Q: What surface of the target does the binder cover?

A: The target is 2-hydroxychromene-2-carboxylate isomerase from Alphaproteobacteria. The binder, a three-helix minibinder of 64 residues, covers a largely nonpolar helical face and the loops beside it. All structures and binding effects here are computed, and would need confirming by experiment.

Q: These are the starting sequences.

Target: MTDAAPLSLDLYWSFRSPYSYIAAQRLLELRERYAFTVDVRIVRPLAVRSPHFFEERDPRWIHYVLIDVAREAERLGLPISAPSPDPIVQDLATLKIAADQPRIAYLNRLGVLAAEAGDGLAYIAAASRRIWGGTSAGFNTPWTDDGALDDAARTAGLDADWLNAESDAQSDRIESQIIENEANQDAAGHWGVPLMVFEGEPFFGQDRVDALLWRMEQRGLQAL

Binder: MYSFIEEFILSLIRQVLRKLTGDDDDVDEDEVEKKLKPFKNFFDDDDNEENEELLRALAALVAF

Each trial alters the incumbent, the best binder so far. The first is Leu58→Phe in helix 3, where leucine rests on target Leu66. What happens?

A: Predicted binding is essentially unchanged, so leucine stays. The ring also rests on Leu66, suggesting that either hydrophobic side chain serves.

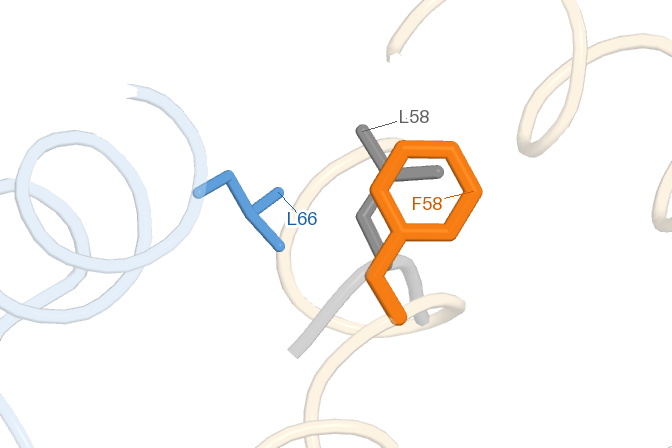
Leu58→Phe beside target Leu66, with the old side chain gray, the new one orange and target residues blue. Here and below, any dashes link polar atoms that lie close in one sampled model; a bond that most other predictions lack is treated as absent in the text.

Q: Ser11 in helix 1 touches target Ser81 and hydrogen-bonds to the backbone of Ala82. What does Ser11→Asp do?

A: It is predicted to weaken binding and is dropped. The variant has no reliable placement. Aspartate may fail because it cannot donate a hydrogen bond as the hydroxyl can.

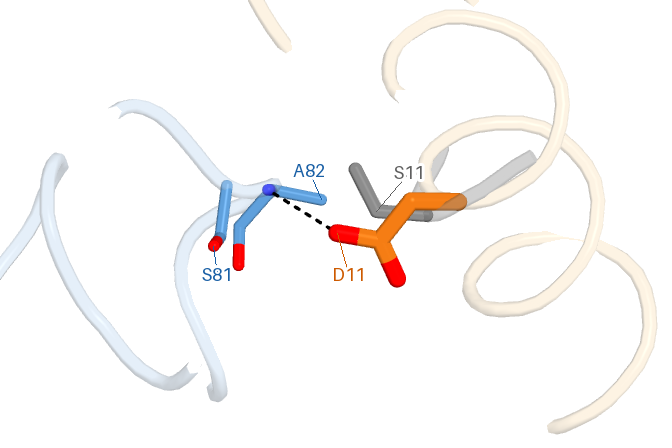
Ser11→Asp with target Ser81 and Ala82.

Q: The terminal Phe64 lies against target Ser17, Tyr19 and Trp61. How does Phe64→Tyr fare?

A: It is level by the score and is not kept. Tyrosine retains Tyr19 and Trp61, and its backbone hydrogen-bonds with that of target Leu46. The added hydroxyl seems to offer little.

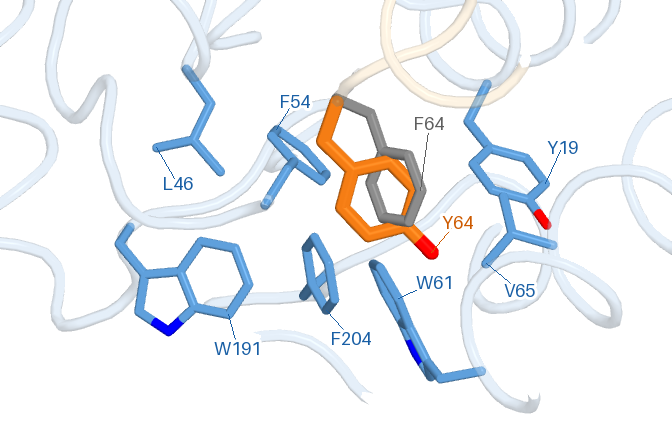
Phe64→Tyr among target residues including Tyr19, Leu46 and Trp61.

Q: Phe8 in helix 1 nestles among target Val69, Ala70, Ile80, Ser81 and Trp132. What about Phe8→Ser?

A: The modelled interaction gets much weaker, and phenylalanine stays. No trustworthy pose emerges, but a small polar residue would probably leave this greasy hollow unfilled.

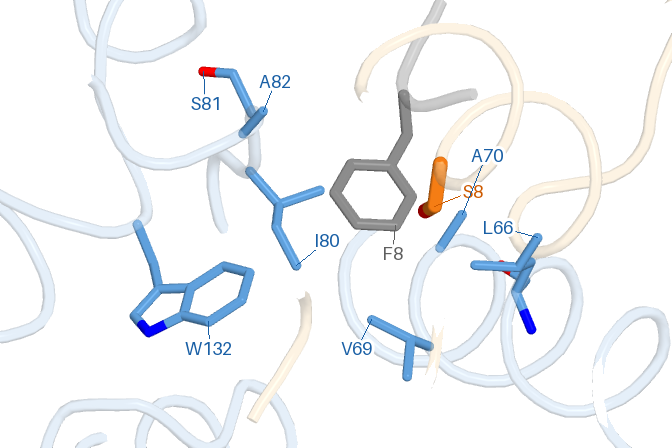
Phe8→Ser, laid onto the earlier pose, with target residues including Val69, Ala70, Ile80 and Trp132.

Q: Ile5 in helix 1 meets target Ile67 and Ala70, and Phe64 has its original neighbours. What comes of Ile5→Ser with Phe64→Tyr?

A: The pair is inferior by the score and is discarded. Its placement is uncertain. Since Tyr64 alone was neutral, the likely cause is losing isoleucine's nonpolar contact.

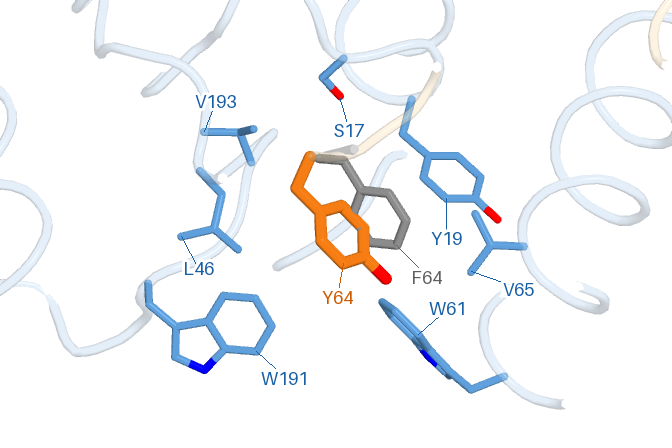
Phe64→Tyr with target residues including Ser17, Tyr19 and Trp61.

Q: Also in helix 1, Leu12 touches target Ala82 and Leu20 touches target Ala93. What do Leu12→Asn and Leu20→His do together?

A: They are predicted to weaken binding, so both leucines remain. There is no dependable pose. Polar groups may suit these alanine contacts poorly, though neither substitution can be singled out.

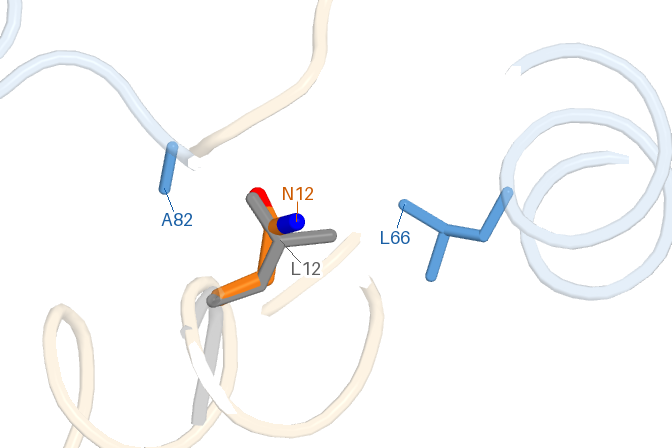
Leu12→Asn with target Leu66 and Ala82.

Q: Phe39 in helix 2 leans on target His63 and Leu66. What follows from Phe39→Leu?

A: The modelled interaction holds steady, and the incumbent stands. Leucine only grazes His63, so the ring's contacts appear dispensable in this design.

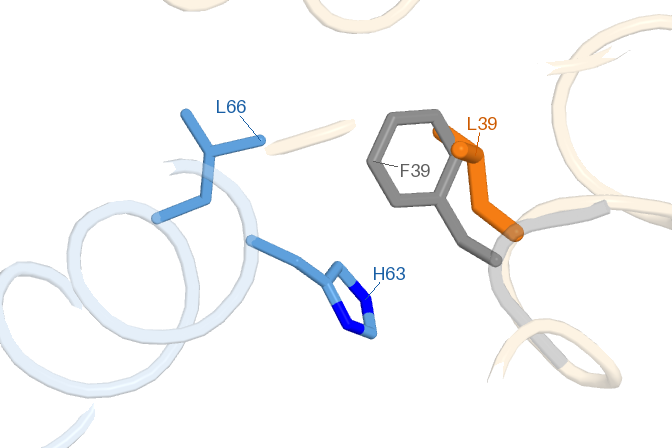
Phe39→Leu with target His63 and Leu66.

Q: Gln15 in helix 1 touches target Ala82 and hydrogen-bonds to the backbone of Pro83. How does Gln15→Glu turn out?

A: It is predicted to strengthen binding and becomes the incumbent. Glutamate hydrogen-bonds to target Ser84 instead. A carboxylate is a good acceptor, which may explain its fit beside this serine.

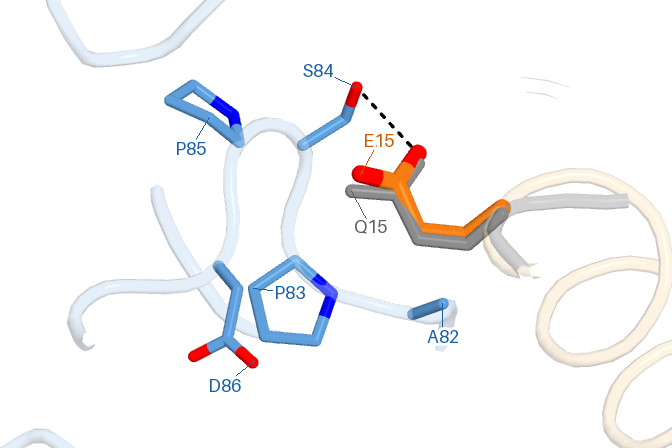
Gln15→Glu along the target loop from Ala82 to Asp86.

Q: Val62 in helix 3 contacts target Pro18, Leu66 and Trp132. What is the effect of Val62→Phe?

A: The score barely distinguishes them, and valine stays. Phenylalanine meets the same residues, so the site apparently accepts extra bulk without rewarding it.

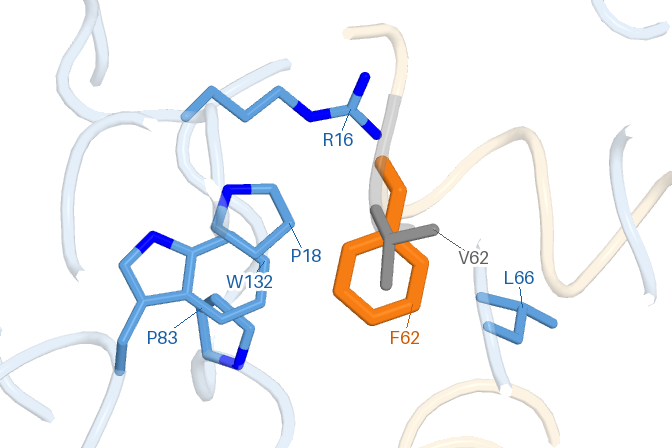
Val62→Phe with target residues including Pro18, Leu66 and Trp132.

Q: Glu15 has its hydrogen bond to target Ser84. What happens with Glu15→Met?

A: The modelled interaction gets weaker, so glutamate remains. Methionine lies along target Ala82, Pro83 and Asp86, but that packing probably cannot replace the lost hydrogen bond.

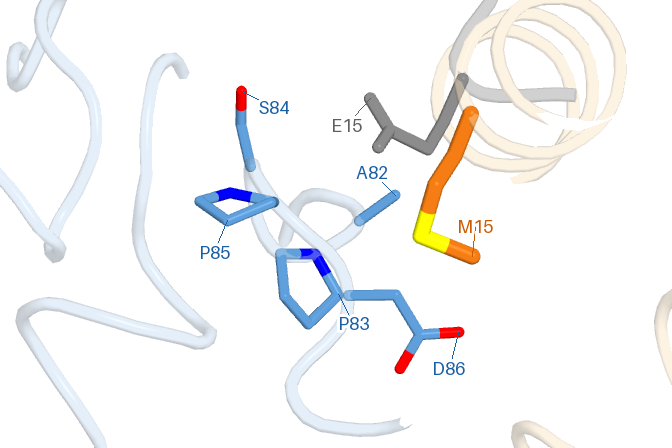
Glu15→Met along the target loop from Ala82 to Asp86.

Q: In the tail, Ala63 touches target Phe54, while Phe64 now touches target Tyr19, Phe54 and Trp61. Their backbones hydrogen-bond to target Arg16 and Leu46, respectively. What about Ala63→Leu with Phe64→Asn?

A: The pair is far superior by the score and is carried forward. Leu63 keeps the Arg16 bond and reaches target Phe54, Trp61 and Val65. Asn64 settles against target Ser17, Pro45, Leu46 and Val193. Leucine may take over the hydrophobic patch while the smaller asparagine fits alongside, but their contributions cannot be separated.

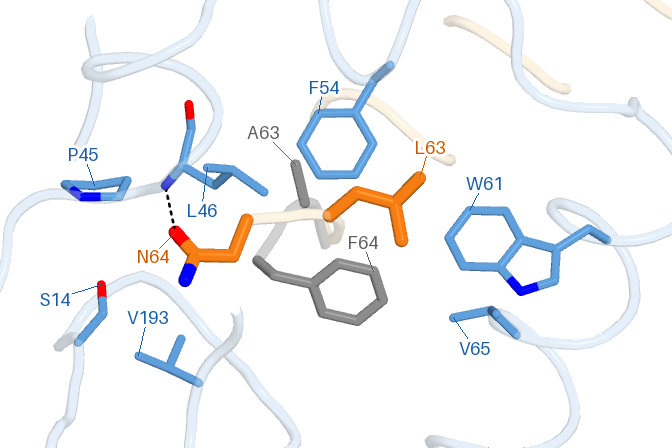
Ala63→Leu and Phe64→Asn with target residues including Pro45, Leu46, Phe54, Trp61 and Val65.

Q: Phe39 now contacts target His63, Leu66 and Ile67, with a backbone hydrogen bond to His63. Glu52 in helix 3 skims target Pro59. What do Phe39→Leu and Glu52→Lys do?

A: Together they are predicted to weaken binding and are set aside. Leu39 just brushes His63, and Lys52 finds no lasting partner. The earlier neutral result for Leu39 casts suspicion on the charge reversal, but the ring may matter more in this incumbent.

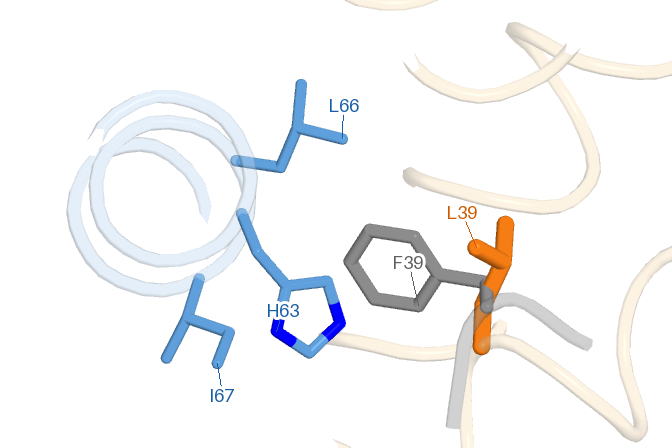
Phe39→Leu with target His63, Leu66 and Ile67.

Q: Phe43 in helix 2 rests on target Arg60 and His63, and Leu58 on target Leu66. How do Phe43→Tyr and Leu58→Arg fare?

A: The modelled interaction gets much weaker, and neither is kept. Tyr43 loses steady contact with the target, while Arg58 lies against His63 and Leu66. Placing a charge on nonpolar Leu66 could be costly, as could losing the ring's contacts.

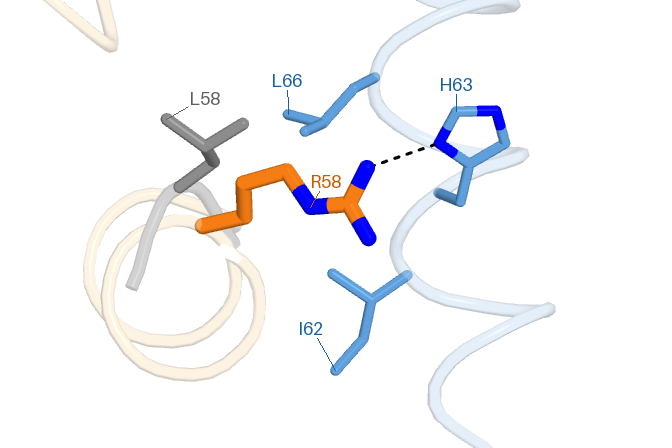
Leu58→Arg with target Ile62, His63 and Leu66.

Q: Phe42 in helix 2 sits against target Pro59 and His63, and Ala57 in helix 3 grazes target Leu92 and Leu95. What comes of Phe42→Tyr with Ala57→Gln?

A: This combination is superior by the score and becomes the incumbent. Tyr42 keeps the same partners, and Gln57 hydrogen-bonds to the backbone of Leu92. That bond is a plausible source of the gain, although neither substitution is tested alone.

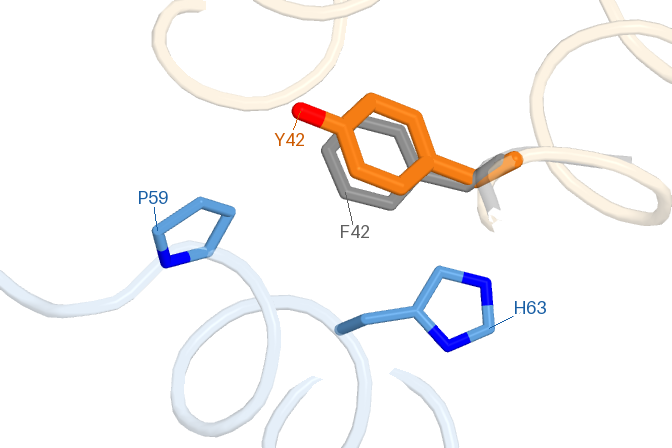
Phe42→Tyr with target Pro59 and His63.

Q: Leu20 now touches target Leu92 and Ala93, while Glu53 in helix 3 has no regular target contact. What about Leu20→Tyr with Glu53→Gln?

A: Predicted binding stays about the same, and the pair is not adopted. Tyr20 retains only Ala93, and Gln53 hydrogen-bonds to that residue's backbone. A loss and a gain may cancel, or both may be minor.

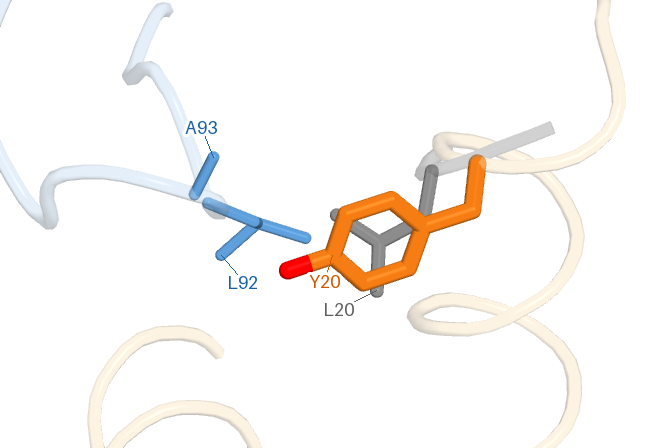
Leu20→Tyr with target Leu92 and Ala93.

Q: Lys19 in helix 1 lies against target Leu92. What does Lys19→Asn do?

A: It ties by the score, so lysine stays. Asparagine keeps that contact and hydrogen-bonds to the backbones of target Gln90 and Leu92. These bonds may merely replace ones to water.

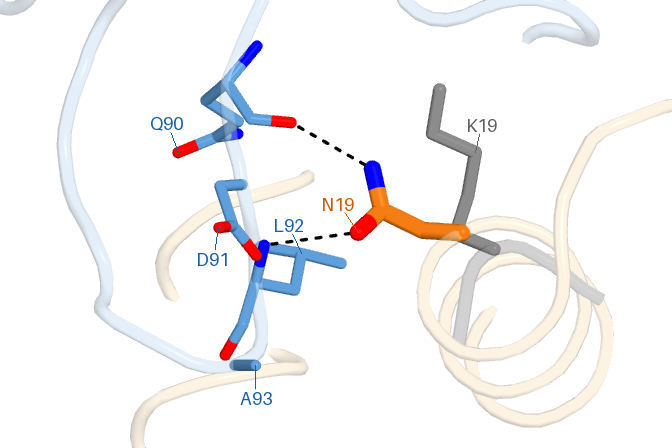
Lys19→Asn beside the target stretch from Gln90 to Ala93.

Q: Asp44 in helix 2 makes no persistent contact with the target. What happens with Asp44→Ala?

A: It is predicted to weaken binding and is dropped. Alanine makes none either, so direct contacts do not explain the result. Binder Phe39 loses its hold on target Leu66 and its hydrogen bond to His63, perhaps reflecting a shift in the helix.

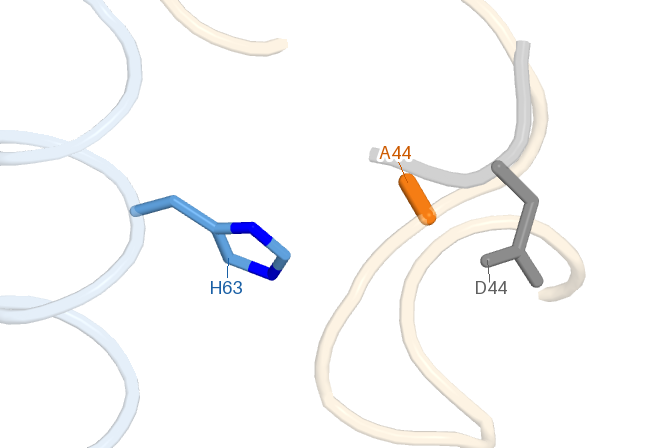
Asp44→Ala near target His63, with the old binder laid onto the new pose.

Q: Phe4 in helix 1 spans target Ala70, Ala73, Glu74 and Ile80. How does Phe4→Ala fare?

A: The modelled interaction gets weaker, and phenylalanine stays. Alanine touches only Glu74, presumably being too short to cover the nonpolar patch.

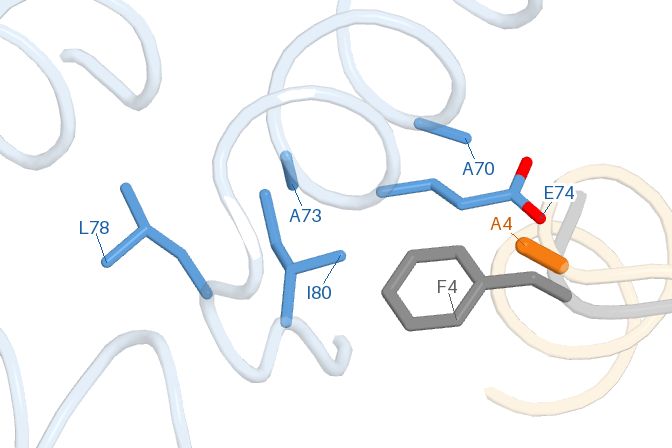
Phe4→Ala with target Ala70, Ala73, Glu74, Leu78 and Ile80.

Q: Which design is best overall?

A: The one carrying Gln15→Glu, Phe42→Tyr, Ala57→Gln, Ala63→Leu and Phe64→Asn. It is far superior to the start by the score, and its interface is predicted with confidence.

Final binder: MYSFIEEFILSLIREVLRKLTGDDDDVDEDEVEKKLKPFKNYFDDDDNEENEELLRQLAALVLN

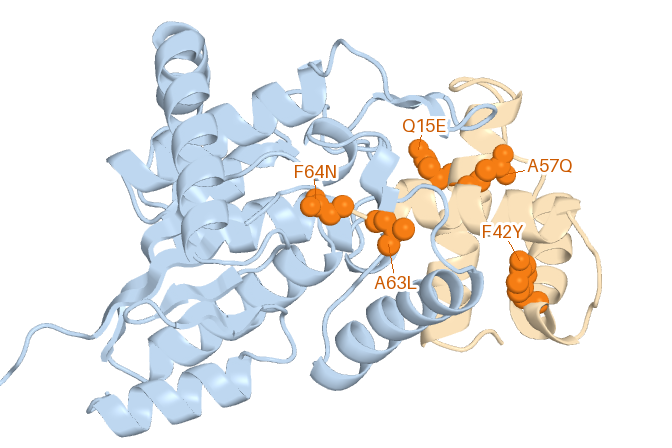
The final complex, with the target pale blue, the binder pale orange and side chains that differ from the start as orange spheres.

Q: What does this target want from a binder?

A: The predictions favor large hydrophobic side chains on helix 1, especially Phe8 and also Phe4 and probably Ile5, covering the surface around target Ala70 and Ile80. Along the neighbouring target loop they favor particular hydrogen bonds: binder Ser11 to the Ala82 backbone and binder Glu15 to Ser84.

In the tail, they favor Leu63 paired with Asn64, with the leucine against target Phe54, Trp61 and Val65. They also favor binder Tyr42 over target Pro59 and His63 together with Gln57 reaching the target's Leu92 backbone. Binder positions 58 and 62, beside target Leu66, accept either aliphatic or aromatic residues, with no predicted gain from bulk.

They argue against shrinking the helix 1 anchors, or placing aspartate at 11, methionine at 15 or alanine at 44. The pairs Asn12 with His20, Leu39 with Lys52 and especially Tyr43 with Arg58 are also disfavored. An extra hydrogen bond, as at binder position 19, does not by itself ensure stronger predicted binding.